The target was the TRAM domain of tRNA-2-methylthio-N(6)-dimethylallyladenosine synthase from Cupriavidus taiwanensis.

Target sequence: QGMVGTVQRILVEGPARKDPTELHGRTENNRVVNFALPGVPQAGRDRLVGQLVDVSITQAFPHSLRGEIVV

Starting nanobody, numbered sequentially along the chain: EVQLVESGGGLVQPGGSLRLSCAASGFTFSSYPMSWVRQAPGKGLEWIGRIYPDGGTKYNPSLQSLVTISRDNSKNTLYLQMNSLRAEDTATYYCARGSKKYRSISYWGQGTTVTVSS

All structures and outcomes described here came from a computational model, so they are plausible predictions rather than measurements.

## Variant 1: S99G

The substitution S99G, in the binder's CDR3 loop, was predicted to be strongly beneficial. Serine had only grazed target E68, and glycine made no lasting contact, so the gain probably arose elsewhere. Binder R103 formed a backbone-to-backbone hydrogen bond with target V71, while framework residues Q39 and G42 gained hydrogen bonds to the target's R47 backbone and Q51, respectively. In exchange, binder Y102 stopped resting on target T58, and S104 lost its hydrogen bond to target E68.

Glycine allows backbone angles that other residues resist, which may have let the loop settle more comfortably. S99G was carried forward.

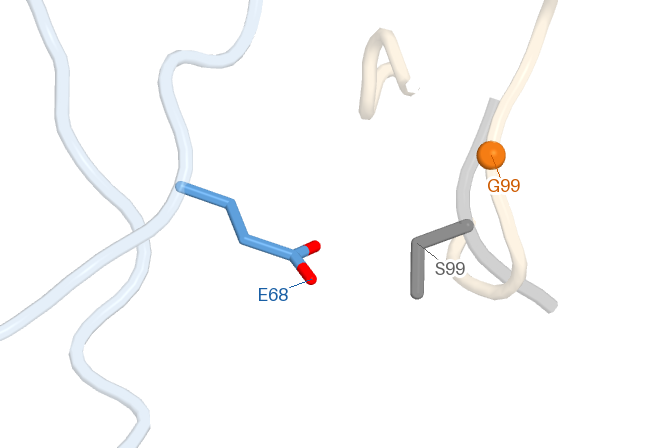
S99G beside target E68, with the old side chain in gray, the new one in orange and the target's residues in blue. Each close-up shows one of several predicted models, with close polar atoms joined by dashes; some don't hold up in repeat predictions, and the text doesn't count them.

## Variant 2: R50L, R103M, I105Y

Combining R50L in CDR2 with R103M and I105Y in CDR3 was expected to hurt badly. All three original residues had touched target V71, R50 only lightly, and I105 had also paired its backbone with target I69. The variant had no reliable placement on the target. Crowding by tyrosine or loss of the arginines could have contributed.

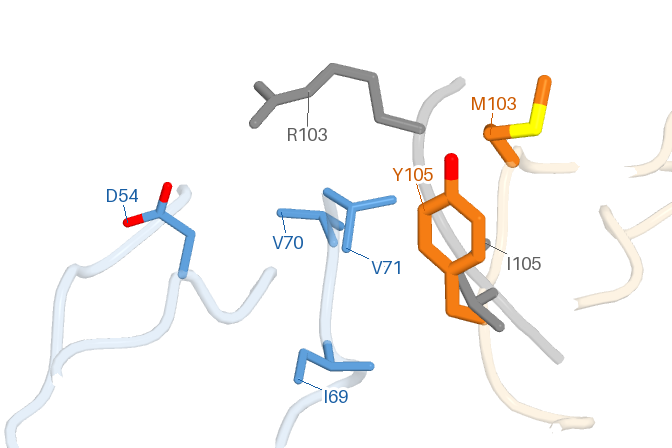
R103M and I105Y overlaid on the earlier pose, with target I69, V70 and V71.

## Variant 3: K101L, S104L, S106I

The CDR3 substitutions K101L, S104L and S106I were predicted to be highly deleterious. K101 had skimmed target residues 56–58, S104 residues 68–70, and S106 target P38. Larger hydrophobic groups can turn such glancing contacts into close packing when there is room to bury them, but here no convincing complex emerged.

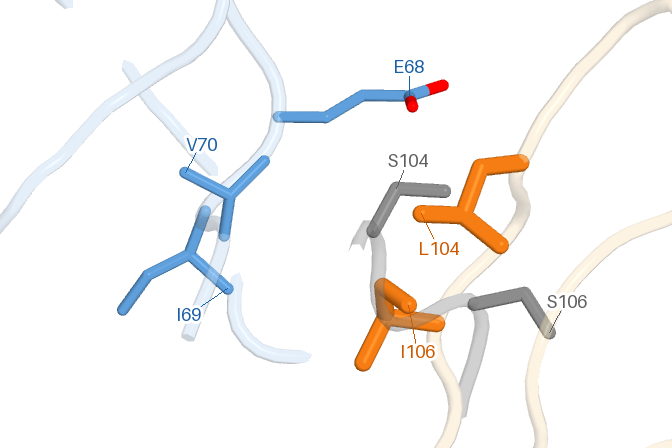
S104L and S106I superimposed on the earlier pose, near target E68, I69 and V70.

## Variant 4: K101R, R103Y, Y107R

Together, K101R, R103Y and Y107R were expected to hurt severely. Binder R103 had lain against target V70 and V71, and Y107 against target P38. Aromatic rings sit well on proline, so arginine may have been a poor replacement at 107, although the new arrangement was too uncertain to tell.

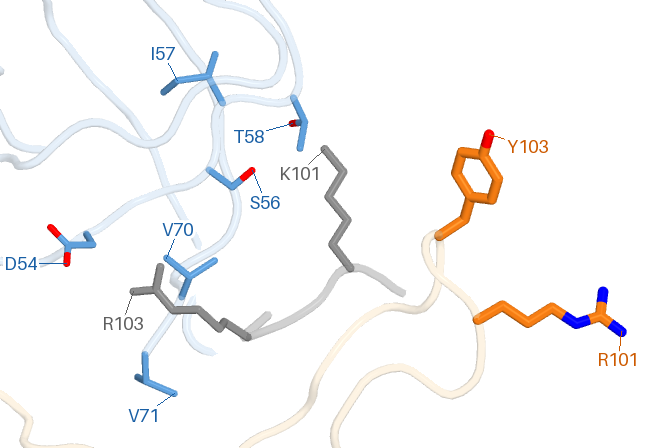
R103Y and K101R placed on the earlier pose, with target S56, T58, V70 and V71.

## Variant 5: I105L

On its own, I105L was predicted to be deleterious. Leucine kept both the backbone hydrogen bond to target I69 and the packing against V71. Elsewhere, binder S104 regained its bond to target E68, but Q39 lost its packing against target R47 and R103 its packing against V71. Moving the side chain's branch point apparently disturbed the surrounding fit in this version of the loop.

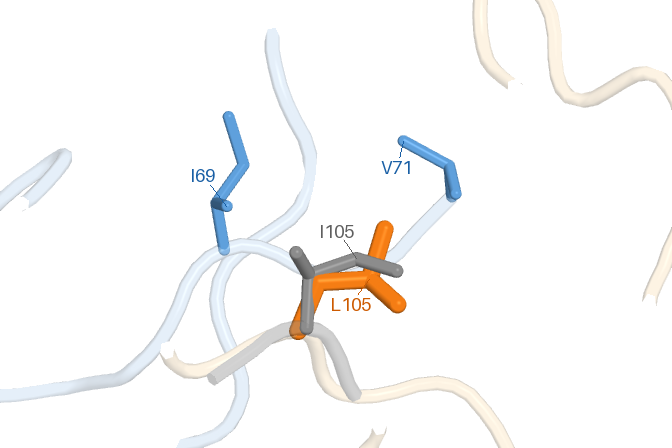
I105L with target I69 and V71.

## Variant 6: R50K, R103T, Y107F

A strongly deleterious effect was predicted for R50K, R103T and Y107F, and no dependable binding geometry was found. The changes at 50 and 107 preserved charge and aromatic character, respectively. Threonine, however, is much shorter than arginine and may have been unable to reproduce R103's side-chain hydrogen bond to the backbone of target V71.

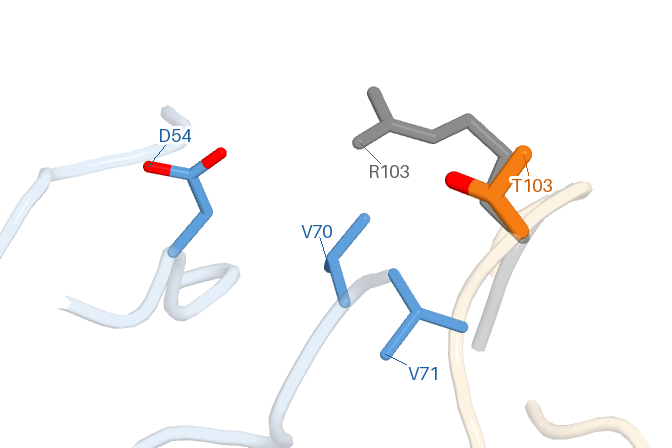
R103T near target D54, V70 and V71.

## Variant 7: R103K, S106A, Y107H

The variant carrying R103K, S106A and Y107H was expected to hurt greatly. Lysine retained the backbone pairing with target V71 but lacked arginine's packing and side-chain hydrogen bond, suggesting that positive charge alone was insufficient. Histidine merely brushed target P38, and alanine made only faint contact with P38 and E68. Binder Q110 also slipped off target P41, and a restored bond from S104 to target E68 did not compensate.

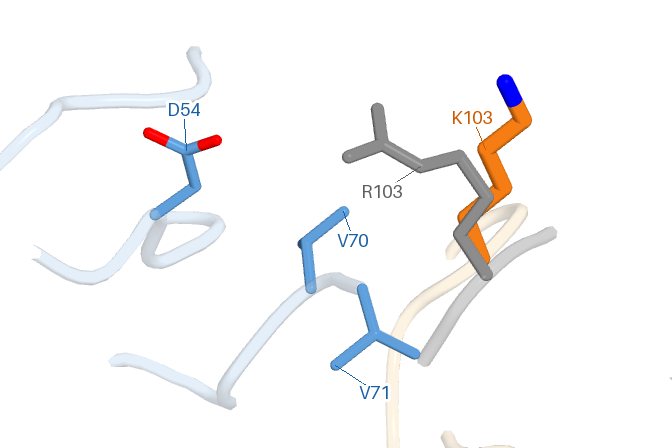
R103K alongside target D54, V70 and V71.

## Variant 8: R103F, S104M, Y107I

Introducing R103F, S104M and Y107I was predicted to be very deleterious. These substitutions removed polar groups facing the end of the target chain, along with the ring that had covered target P38. The model could not position this binder with confidence, leaving their separate effects unknown.

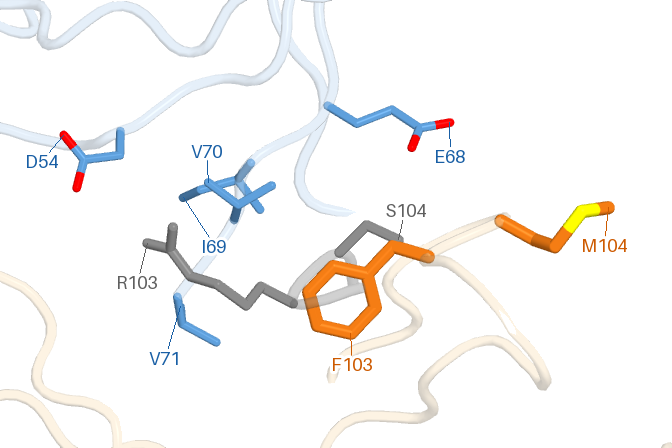
R103F and S104M overlaid on the earlier pose, with target residues E68 through V71.

## Variant 9: K101R, R103Y, Y107F

K101R, R103Y and Y107F were expected to hurt substantially. Unlike variant 4, this one kept an aromatic ring available for target P38, yet it too lacked a trustworthy placement. That cast suspicion on the shared substitutions, particularly the loss of R103's hold on target V71, without isolating either.

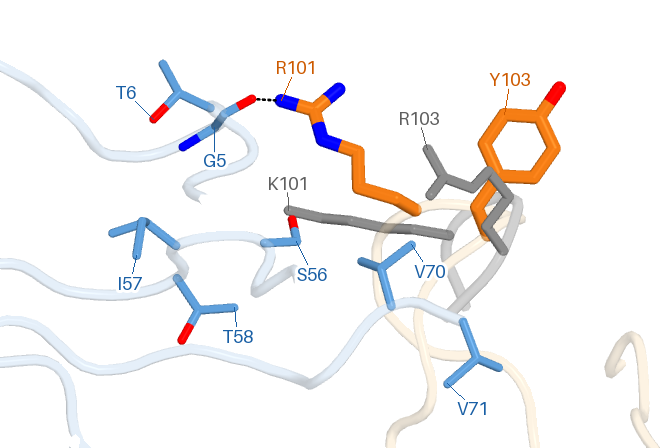
R103Y and K101R with target S56, T58, V70 and V71.

## Variant 10: R103L, S104K, Y107V

The prediction for R103L, S104K and Y107V was strongly deleterious. Lysine at 104 could in principle pair with the acidic target E68, but no credible complex supported that idea. Meanwhile, the side chains that had rested on target V70, V71 and P38 had been shortened.

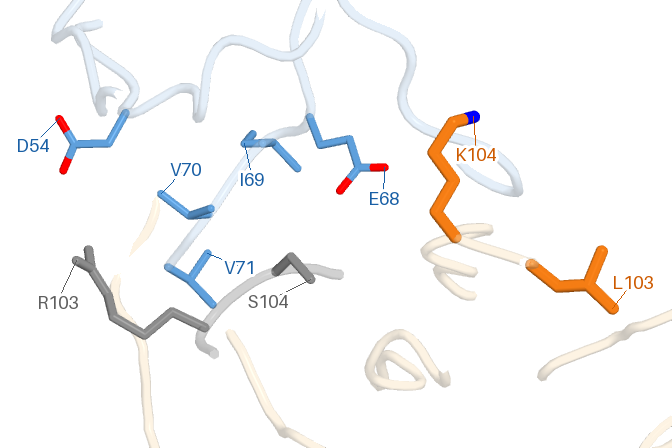
R103L and S104K mapped onto the earlier pose, beside target residues E68 through V71.

## Variant 11: R103Y, S106T, Y107V

R103Y, S106T and Y107V were expected to hurt considerably, and the binder's position became uncertain. Every variant that replaced both R103 and Y107 had now fared much worse than the best design so far. Their contacts with target V71 and P38 probably mattered, though neither residue had been changed alone.

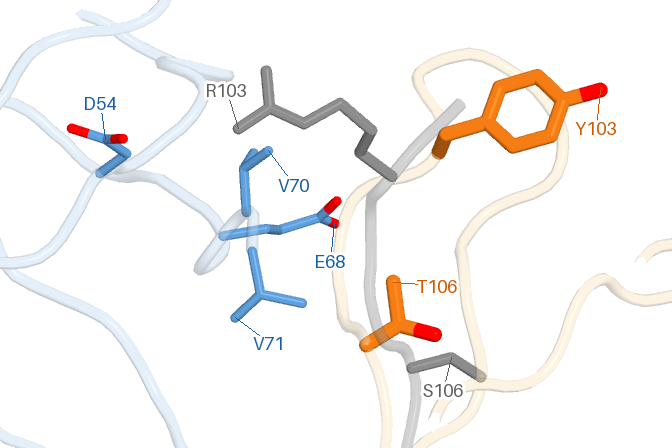
R103Y and S106T near target E68, V70 and V71.

## Variant 12: R50T, I105L, S106L

With R50T, I105L and S106L, the predicted effect was severely deleterious. I105L alone had still given a well-defined complex, whereas this combination did not. The further damage presumably involved R50T or S106L, even though the original residues had only brushed target V71 and P38, respectively.

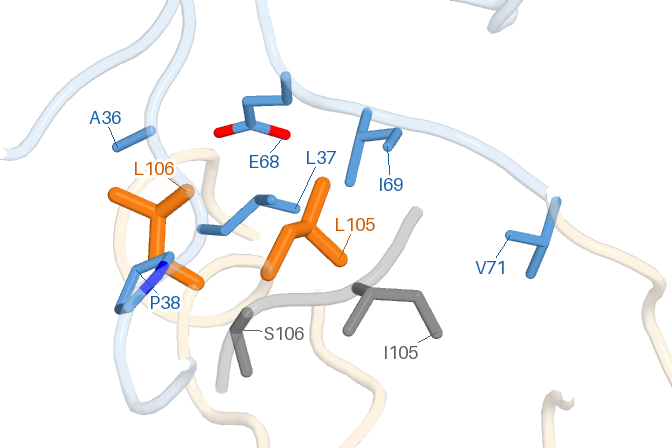
I105L and S106L set on the earlier pose, with target P38, E68, I69 and V71.

## Variant 13: R50M, R103M, I105Q

The combination of R50M, R103M and I105Q was expected to hurt badly. It removed two arginines and put a polar amide where isoleucine had met the hydrophobic target V71. That mismatch was a plausible cause, but the predicted complex was too doubtful to confirm it.

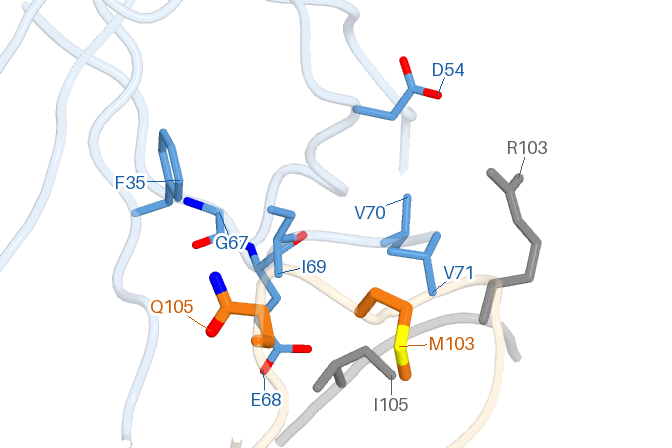
I105Q and R103M superimposed on the earlier pose, with target I69, V70 and V71.

## Variant 14: S106M

The single substitution S106M was predicted to be highly deleterious. Serine had made only slight contact with target P38, yet methionine was enough to leave the binder without a reliable placement. The old contact did not explain so large an effect; perhaps a long side chain was hard to accommodate here.

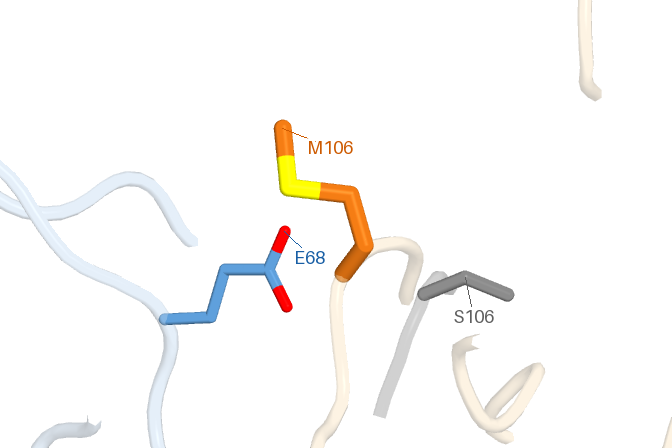
S106M beside target E68.

## Variant 15: G56A, K101Y, I105L

G56A in CDR2, together with K101Y and I105L, was expected to hurt. Binder A56 stayed clear of the target, Y101 settled against target S56 and T58, and L105 preserved isoleucine's contacts. Binder S104 bonded to target E68, and L45 gained packing against target V71 while V37 and R103 lost theirs. The added contacts brought no net benefit, so S99G alone remained the best design so far.

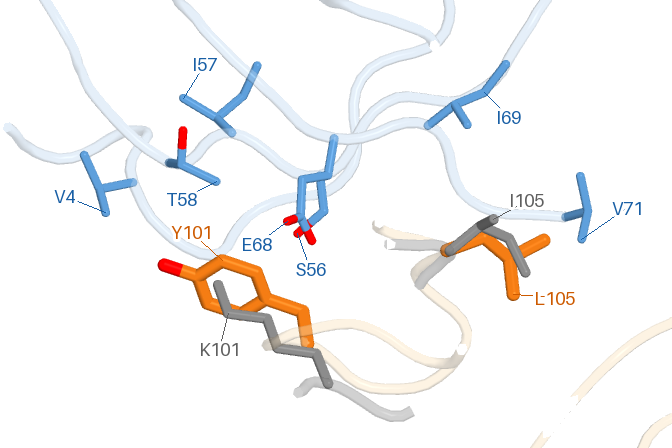
I105L and K101Y with target S56, T58, I69 and V71.

## Variant 16: K100P, K101A, I105L

K100P, K101A and I105L were together predicted to be beneficial. Proline lightly touched target E68, where K100 had made no lasting contact, and alanine grazed target S56. L105 maintained the contacts with target I69 and V71. Binder S104 and S106 both gained hydrogen bonds to target E68, whose carboxylate suits serine hydroxyls, although Q110 lost its packing against target P41.

Since I105L had hurt alone, the neighboring substitutions apparently changed its context or outweighed its cost, perhaps through proline's restraint of the loop. All three joined S99G in the best design so far.

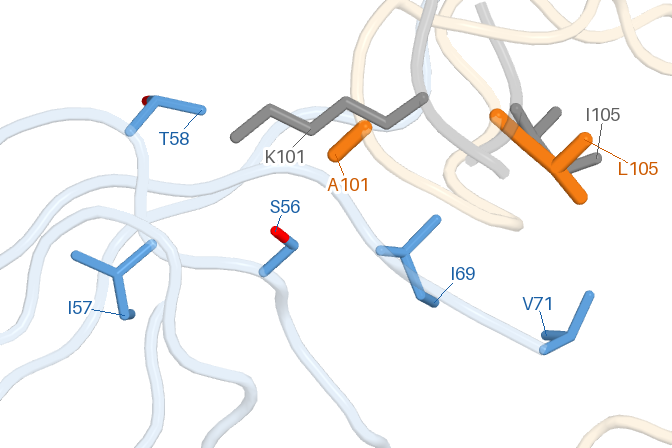
I105L and K101A near target S56, T58, I69 and V71.

## Variant 17: A101S, S104Y, Y107W

Adding A101S, S104Y and Y107W to that design was expected to hurt greatly. S104 had nestled against target E68 and hydrogen-bonded to it, while Y107 had leaned on target P38. Bulkier rings may have overfilled these sites, but the variant yielded no clear binding arrangement to inspect.

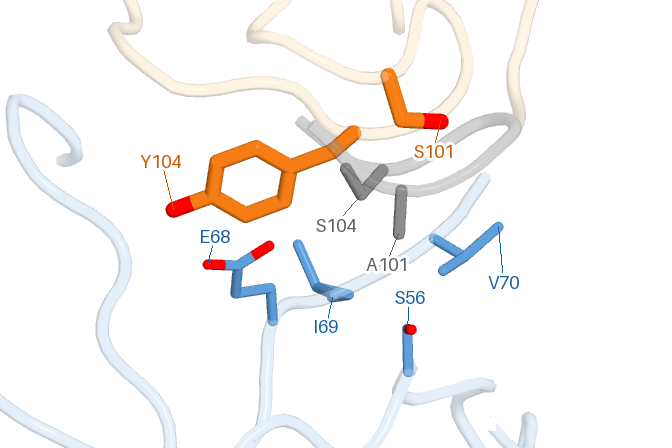
S104Y and A101S with target S56, E68, I69 and V70.

## Variant 18: S106I

By itself, S106I was predicted to be deleterious. It exchanged serine's hydrogen bond to target E68 for nonpolar contact with that charged residue, and binder Y107 and W108 both lost their packing against target P38. As with methionine earlier, the result suggested that position 106 preferred a small side chain. Serine was retained.

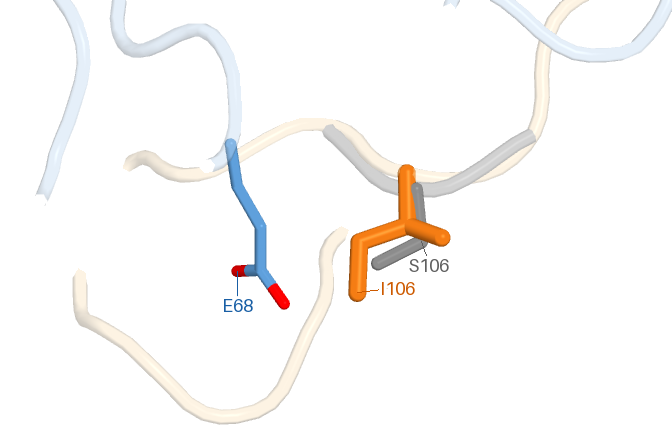
S106I next to target E68.

## Variant 19: P33G, G56S, Y102P

P33G in CDR1, G56S in CDR2 and Y102P in CDR3 were expected to help. Binder positions 33 and 56 had no persistent target contact before or after, and proline at 102 only skimmed target V70, as tyrosine had. The packing gains lay elsewhere: binder R103 against target V70, W108 against V71 and Q110 against P41. Altered loop shape may have improved the fit, but no single substitution could be credited. All three were kept.

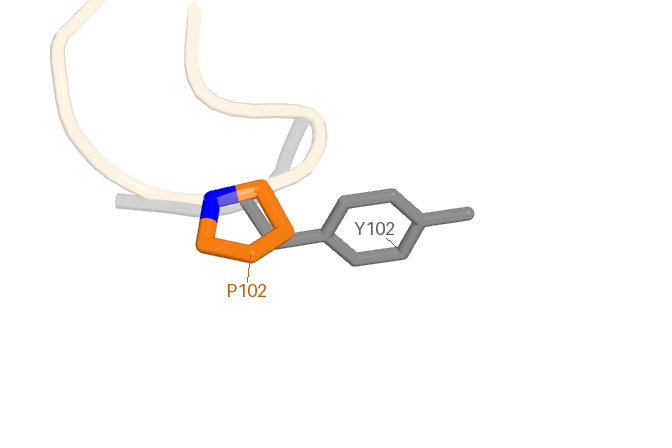
Y102P, with no target residue close enough to be drawn.

## The final design and what the target favored

The best design overall carried P33G, G56S, S99G, K100P, K101A, Y102P and I105L. Together these were predicted to be strongly beneficial relative to the start, with moderate confidence in the modelled interface.

Final sequence: EVQLVESGGGLVQPGGSLRLSCAASGFTFSSYGMSWVRQAPGKGLEWIGRIYPDGSTKYNPSLQSLVTISRDNSKNTLYLQMNSLRAEDTATYYCARGGPAPRSLSYWGQGTTVTVSS

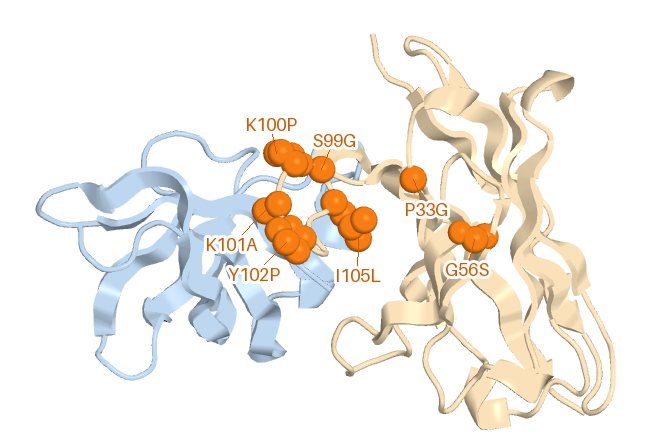
The whole final complex, with the target in pale blue, the binder in pale orange and side chains that differ from the start as orange spheres.

The predictions favored a binder that paired its backbone with the target's: R103 with target V71, L105 with I69 and W108 with P38. Hydrophobic side chains surrounded those bonds. Binder V37, L45, W47, L105 and W108 gathered around target V71, with L45 also reaching L48 and W108 covering L37, V40 and I69.

The framework, which was never varied, carried much of the remaining interface. Binder Q39 and Y94 hydrogen-bonded to target R47, the backbones of binder G42 and G44 bonded to target Q51, and Y94 and Q110 rested on target V40 and P41, respectively.

Within CDR3, the predictions favored arginine at 103, small serines at 104 and 106 beside target E68, a branched hydrophobic residue at 105, and tyrosine at 107 against target P38. The evidence for 103, 104 and 107 came only from combined substitutions, and leucine at 105 succeeded only alongside other loop changes. The changes to avoid were bulky residues at 104 or 106 and combinations that replaced R103 or Y107. Each predicted improvement involved glycine or proline at positions with little or no target contact, which suggested keeping the contacting side chains' chemistry and tuning the loop that presented them.